# Reading the interface of a RuvC minibinder

The starting design is a 90-residue helical minibinder set against RuvC, a Holliday junction-cleaving enzyme from an unclassified Spirochaetota bacterium.

Starting design: GLSKKELKKELKEIFKKLKKVAKDNKDVDYYENEGKIQDQLADVMFDVEQAFKKANLSEEATNELFDKISFAEVDEYNKVVDEYVDKIMQ

Target: MRILGIDPGYGVLGWSVIDKDQKLIDYGTITTGPAACLDERLLEIHNKLAAIIALYKPEFAALEKLFFTRNIKTGIDVAKTMGAIILTLKLHNIGYSEYTPSQVKQAVTGYGRAGKEQMKLVIKSIFRMTEIPQSDDAADALAIALCHSLRQSHEGRA

This is the structural model for those sequences.
């Protein structure tokens, strides 16, 4: 199963595509400008994500579950960004699962509070990379896709 | 595993941390501080996940609580905890 990993962020979205047997296909980021209106940013995310989907044809998506709260001012915009991502996936008939940061860390390293460097070393090793991605967001998206792949092997589908 | 009373107590302590995160970031520019704020929120999520794991409760139940807390005012957290734990633990 080809998996699209998504690290949703307000200004930078990390993405990754892996295939069965943890084969790395590609990864990168979508960056929106801080001056762009919310609607323009959502459209840019949609268009660029749709292009990635069209190019790599993933069969399933793994997303990081963001926790937001109404008690911190920008939580609603984060939720709208997640909505745009989920809508884009639905328009392409791609199902998804969400994973918390600790679930990703636990699956990848065995420790739910693993540090960034430990995560990067495991990612580099599993994907047989010559160097770690320069973008933390792209590295996180690889970890998210890997989390889904590993949890399918151990837990079965819910 | 944790009893109903023990889980309520632990969750209320965890959500004191969430109340502090909200207070500390009330007037902070989210876009300039996204990484820091998300790290603080992730720590809260982790603690809740560990508490639910100790109580032998599912990841789905954990996610339902996250959704309810997301829309709650800080002074409602204890009520949300009491109501949700009562619902899922009989």
């Amino acid at each position: 199963m080809r998996i699209l990993g998504i690290d949703p962020g307000y200004g930078v979205l990390g993405w990754s595509v892996i295939d069965k047997d943890q084969k790395l296909i590609d990864y990168g980021t979508i960056t929106t400008g801080p001056a762009a209106c919310l609607d323009e940013r959502l459209l840019e995310i949609h268009n660029k994500l749709a292009a990635i989907i069209a190019l790599y044809k993933p069969e399933f998506a793994a997303l990081e579950k963001l926790f937001f709260t109404r008690n911190i001012k920008t939580g609603i915009d984060v939720a709208k960004t997640m909505g745009a991502i989920i809508l884009t996936l639905k328009l392409h008939n791609i199902g998804y699962s969400e994973y918390t940061p600790s679930q990703v860390k636990q699956a990848v390293t065995g420790y739910g509070r693993a540090g960034k460097e430990q995560m990067k070393l495991v990612i580099k090793s599993i994907f047989r990379m010559t160097e770690i991605p320069q973008s933390d967001d792209a590295a996180d998206a690889l970890a998210i896709a890997l989390c889904h792949s590993l949890r399918q092997s151990h837990e079965g589908r819910a | 595993g944790l009893s109903k009373k023990e889980l309520k107590k632990e969750l209320k302590e965890i959500f004191k941390k969430l109340k502090k995160v909200a207070k500390d970031n009330k007037d902070v520019d989210y876009y300039e501080n996204e990484g820091k704020i998300q790290d603080q929120l992730a720590d809260v999520m982790f603690d809740v996940e560990q508490a639910f794991k100790k109580a032998n409760l599912s990841e789905e139940a954990t996610n339902e609580l996250f959704d309810k807390i997301s829309f709650a005012e800080v002074d409602e957290y204890n009520k949300v905890v009491d109501e949700y734990v009562d619902k899922i633990m009989q």

All structures and outcomes here are computed predictions, untested at the bench.

Binder Leu18, Leu41 and Met45 gather around Phe67 in a target loop, while binder residues 70–72 hydrogen-bond along that loop to Phe68, Arg70 and Asn71. On binder helix 2, Glu49 bonds to target Thr100 and Ser102, and Asp47 pairs with target Arg113. Binder Tyr30 and Tyr31 rest on target Tyr10.

Each step makes several swaps in the parent, the best binder so far.

## Step 1

With E34I/D43W/S70D in place, the binder is predicted to bind far more loosely, so the parent stays. Binder Glu34 and Ser70 originally bond to the backbones of target Tyr10 and Phe68. The variant cannot be placed reliably, leaving no new contacts to explain the loss.

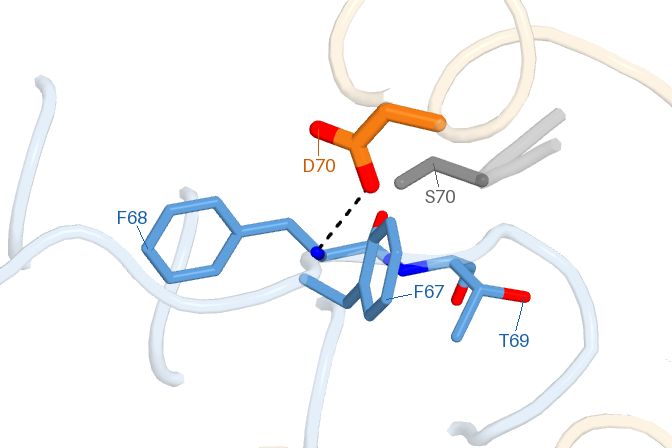
S70D beside target Phe67, Phe68 and Thr69, with the old side chain gray, the new orange and target residues blue. Here and below, any dashes link polar atoms that lie close in one sampled model; the text goes by what most predictions agree on, which may be fewer bonds.

## Step 2

The model suggests that L41M/F46E/E49H leaves affinity lower than before. Binder Met41 reaches more of the target loop, but Glu46 trades aromatic packing on target Ser102 and Gly112 for a hydrogen bond, and binder His49 loses the bonds to target Thr100 and Ser102. Either loss could matter.

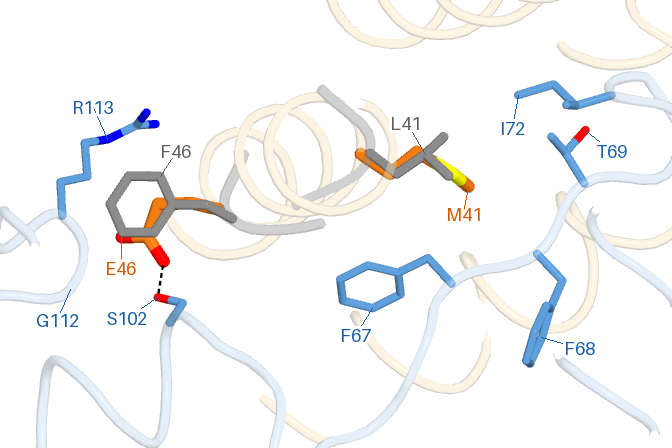
F46E and L41M with target Phe67, Phe68, Thr69, Ser102 and Arg113.

## Step 3

Carrying V21W/F66Q/V74N, the binder is predicted to bind worse than the parent. Its Trp21, Gln66 and Asn74 all gain contact, with target Ile72, Phe67 and Asn71 respectively. However, binder Ala22 and Glu73 lose packing, suggesting that the local gains disturb the surrounding fit.

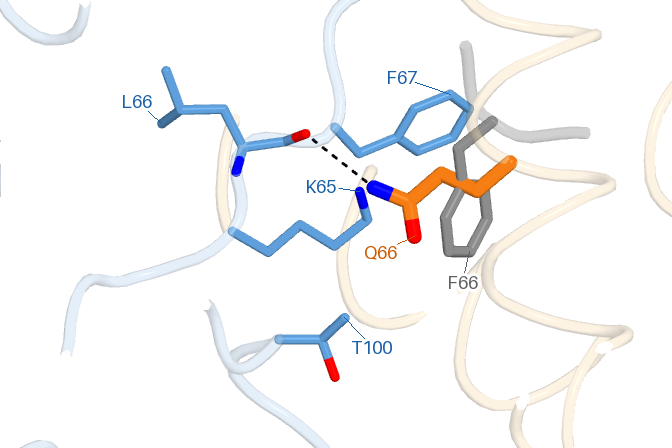
F66Q near target Lys65, Leu66, Phe67 and Thr100.

## Step 4

Once N25G/Q38N/A42T is made, modelled binding loosens. Binder Gly25 has no side chain to lay against target Ile72, and glycine may also destabilize the helix. Binder Asn38 loses a marginal contact, while Thr42 still meets target Pro101.

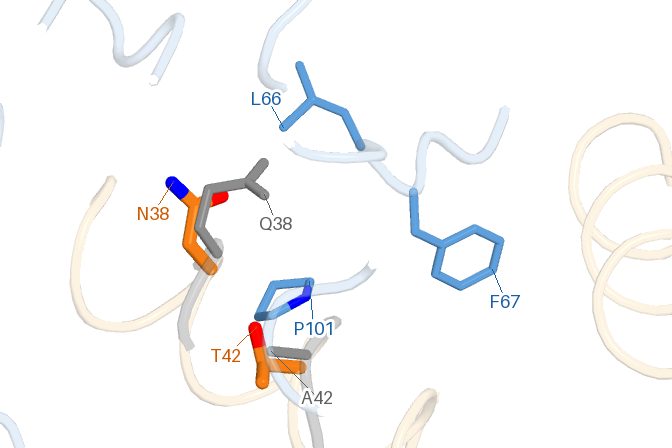
A42T and Q38N near target Leu66, Phe67 and Pro101.

## Step 5

The model puts affinity lower after K26Y/Y31V/S70F. Binder Tyr26 gains contacts with target Asn71 and Lys73, but the other swaps remove hydroxyls, and with them hydrogen bonds to target Asp77 and the Phe68 backbone. Extra packing apparently fails to compensate.

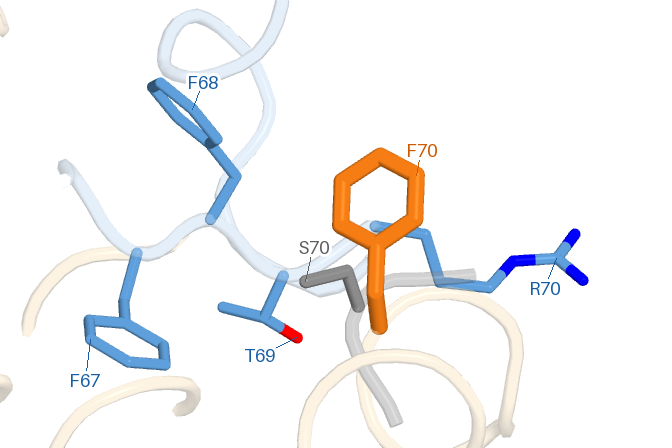
S70F with target Phe67, Phe68, Thr69 and Arg70.

## Step 6

Carrying E34N/S70G/E73R, the binder is about unchanged in predicted binding, and the parent stays. Side-chain bonds to target Tyr10, Phe68 and Arg70 disappear, though binder Gly70 keeps its backbone bond to the last. Those side-chain bonds may be dispensable, or offset by binder Phe66 settling onto target Phe67.

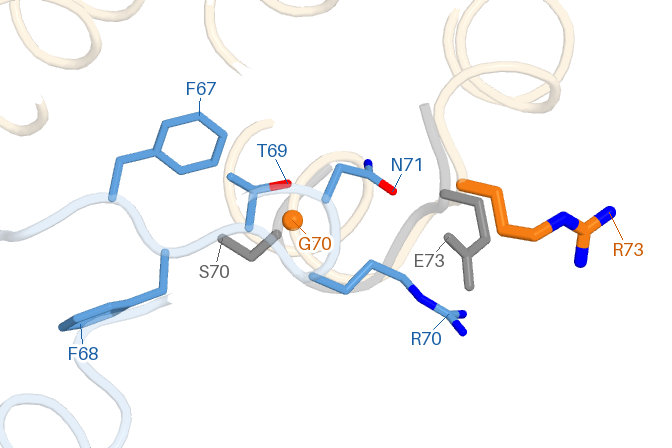
S70G and E73R beside target Phe68, Arg70 and Asn71.

## Step 7

With Y30F/L41Q/E49R, the binder is expected to hold far more loosely. Binder Phe30 keeps its packing, and Gln41 adds a bond to the target Phe67 backbone. Binder Arg49, however, reverses a charge and loses the bonds to target Thr100 and Ser102, a plausible cause that echoes step 2.

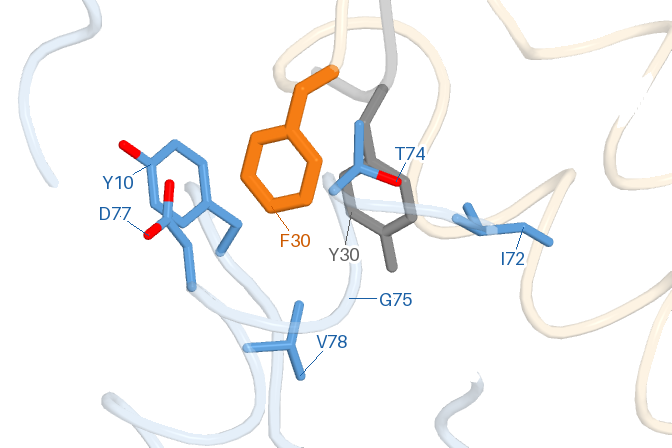
Y30F among target Tyr10, Thr74, Asp77 and Val78.

## Step 8

The model suggests that D43Q/E49D/F66Y leaves affinity about where it was, so the starting design remains the parent. Binder Asp49 still bonds to target Thr100, though not Ser102, and binder Tyr66 and Val44 lean on target Phe67. A shorter carboxylate seems tolerable in this company.

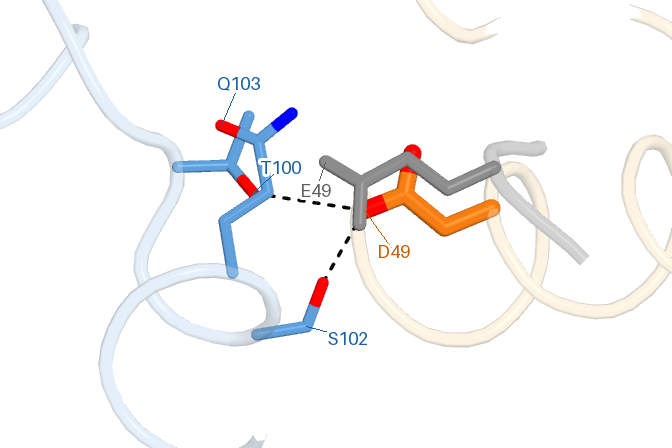
E49D near target Thr100, Ser102 and Gln103.

## Step 9

Carrying D29Q/F66I/F71W, the binder improves in predicted binding and becomes the parent. Binder Trp71 keeps the old contacts with target Phe68 and Arg70, and its larger ring also reaches Ile76 and Ala79. Binder Ile66 meets target Phe67, and binder Gln29 meets target Thr74. Burying more hydrophobic surface probably helps, although no swap is isolated.

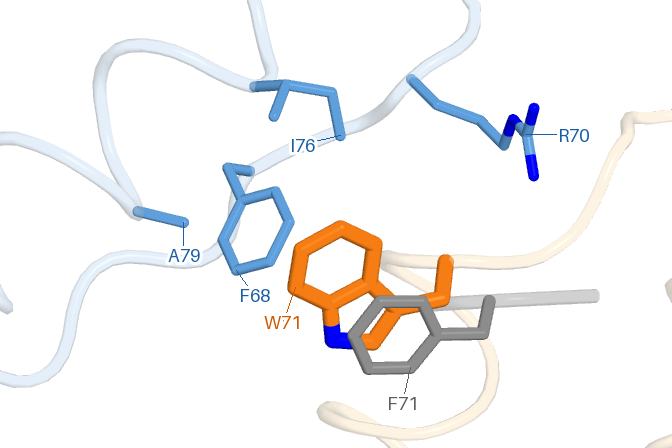
F71W with target Phe68, Arg70, Ile76 and Ala79.

## Step 10

Once E34F/E49L/S70A is made, computed binding is far looser. All three new side chains are nonpolar, forfeiting hydrogen bonds to target Tyr10, Thr100, Ser102 and Phe68. Binder Phe34 finds target Leu66 and Val78, but the binder shifts, and its Leu18 and Val44 leave target Phe67.

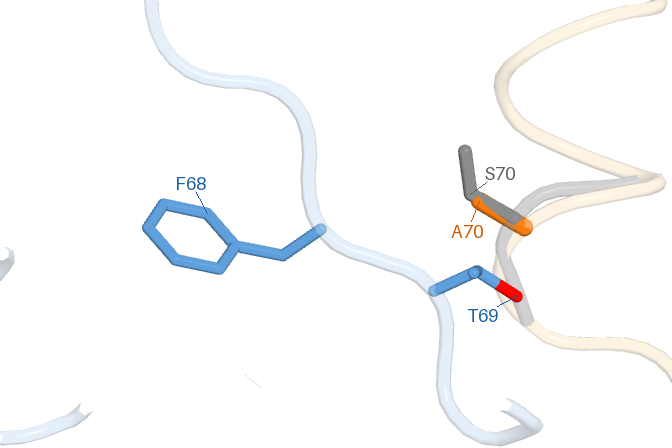
S70A near target Phe68 and Thr69, with the old binder overlaid on the new pose.

## Step 11

The model suggests that A22V/I66F/W71F lowers affinity. Binder Val22 adds contact with target Ile72, but the restored phenylalanines give up packing on target Phe67, Phe68, Ile76 and Ala79. This partial reversal of step 9 supports keeping binder Ile66 and Trp71, without separating their contributions.

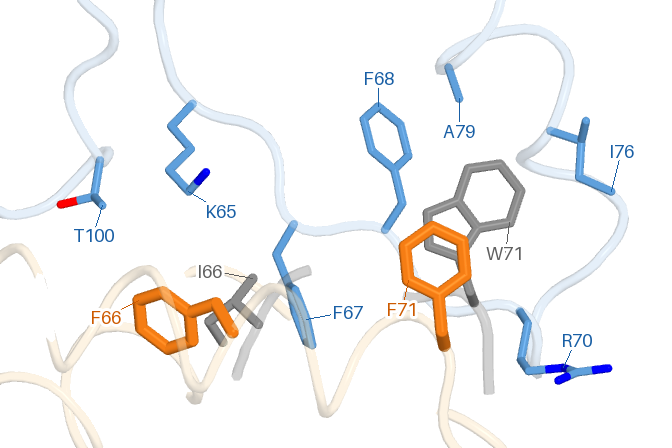
W71F and I66F with target Phe67, Phe68, Ile76 and Ala79.

## Step 12

Carrying Y31I/D47Q/A72W, the binder is greatly impaired in predicted binding. Its neutral Gln47 loses the salt bridge to target Arg113, and its Ile31 no longer reaches target Thr74. Binder Trp72 keeps its backbone bond, but neighboring Trp71 comes away from target Phe68 and Ile76, perhaps through crowding.

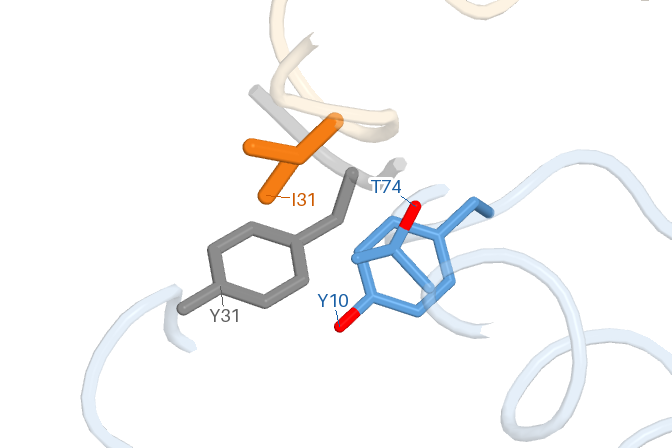
Y31I beside target Tyr10 and Thr74.

## Step 13

With E34D/M45Y/V74R, the binder is predicted to bind more loosely. Its shorter Asp34 misses the bond to target Tyr10. Binder Tyr45 trades target Thr100 for a bond to the Phe68 backbone, while binder Leu18 and Val44 lose target Phe67. The rigid ring may disrupt that cluster.

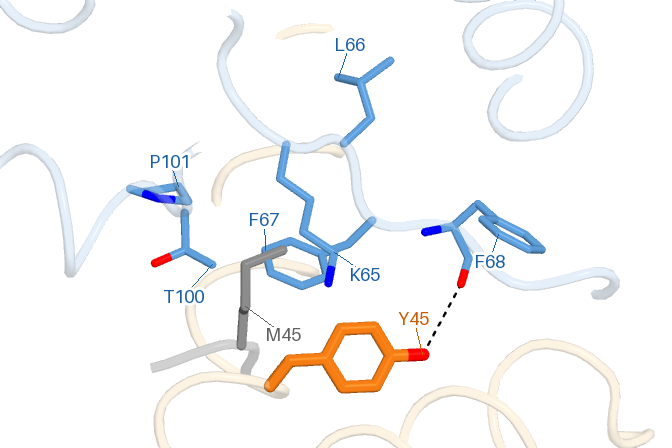
M45Y among target Phe67, Phe68, Thr100 and Pro101.

## Step 14

The model suggests that M45Q/Q50E/E73P raises affinity, making this the new parent. The contacts do not explain why. Binder Gln45 touches target Phe67 and Thr100 as methionine does, binder Glu50 has no lasting contact, and salt bridges to target Arg70, Lys65 and Arg151 vanish. Pro73 might stiffen the binder's loop, but that is conjecture.

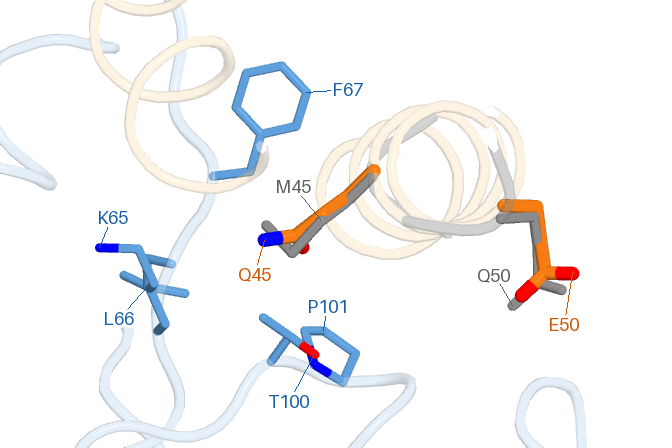
M45Q and Q50E, shown with target Phe67, Thr100 and Pro101.

## Step 15

Carrying I37V/Q45S/P73A, the binder falls far below the parent in predicted binding. Its smaller Val37 and Ser45 give up packing on target Ile72, Phe67 and Thr100, and its Tyr30 loses a backbone bond to target Lys73. Shorter reach, a more flexible binder loop, or both could be responsible.

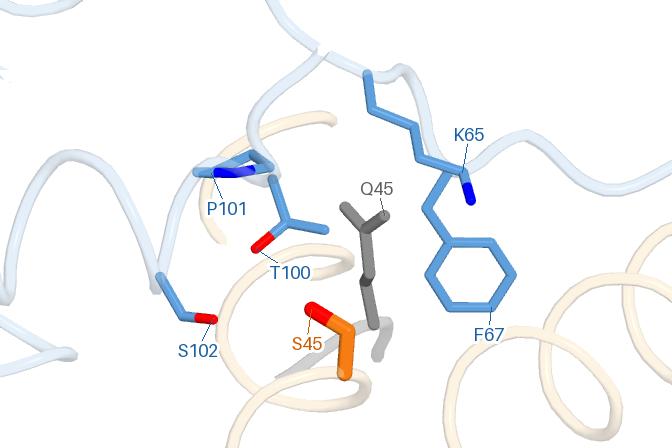
Q45S near target Phe67, Thr100 and Ser102.

## Step 16

Once A22I/A42N/V44I is made, modelled binding tightens, and the swaps are carried forward. Binder Ile22 reaches target Ile72 as well as Asn71, while binder Asn42 and Ile44 maintain contact with target Pro101 and Phe67, respectively. Binder Gln38 gains a bond to the target Phe67 backbone, and the salt bridge to target Arg151 returns. Modest enlargements seem collectively to improve the fit.

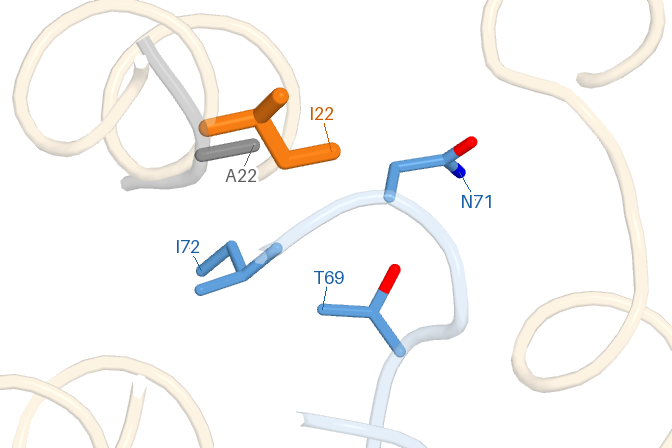
A22I beside target Thr69, Asn71 and Ile72.

## Step 17

The model puts affinity far lower after E34D/I44Y/I66M. Binder Met66 stays on target Phe67, but binder Tyr44 loses it, perhaps being too bulky. Binder Asp34 again misses target Tyr10, and binder Gln29 and Tyr30 lose their hold on target Lys73.

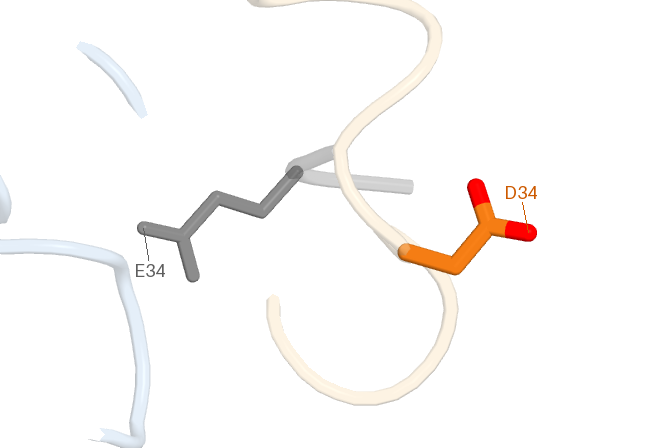
E34D, with the old binder overlaid on the new pose and no target residue near enough to draw.

## What this target wants

The best design comes from step 16 and is predicted to bind far better than the start. It carries A22I/D29Q/A42N/V44I/M45Q/Q50E/F66I/F71W/E73P.

Final design: GLSKKELKKELKEIFKKLKKVIKDNKDVQYYENEGKIQDQLNDIQFDVEEAFKKANLSEEATNELIDKISWAPVDEYNKVVDEYVDKIMQ

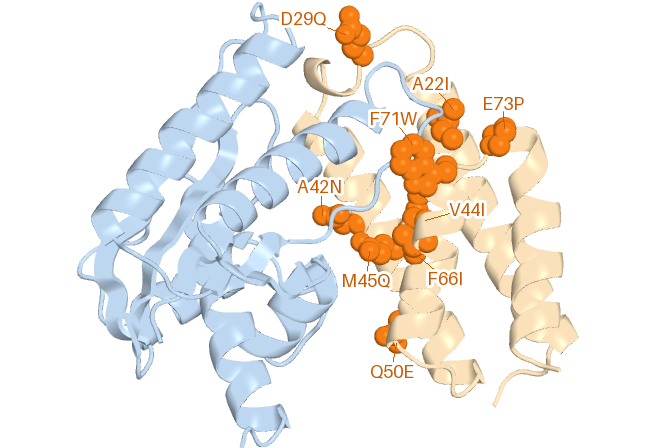
The final complex, with the target pale blue, the binder pale orange and changed side chains as orange spheres.

The predictions favor enclosing target Phe67 with aliphatic side chains at binder positions 18, 41, 44, 66 and 69, alongside a long, flexible one such as Gln45. They also favor binder Trp71 against target Phe68, Ile76 and Ala79, and binder Ile22 and Ile37 against target Ile72. Backbone bonds from binder residues 70–72 hold the same target loop, with proline following at binder position 73.

Around this core, the favored designs keep a carboxylate at binder position 49 for target Thr100 and Ser102, and binder Phe46 and Asp47 for target Arg113. Binder Glu34 and Ser70 persist, although asparagine and glycine there are tolerated in one combination.

The predictions discourage removing the acids at binder positions 47 and 49, shrinking 37 and 45, or putting aromatic rings at 44, 45, 70 or 72. Because the swaps always come in groups, each preference remains an inference.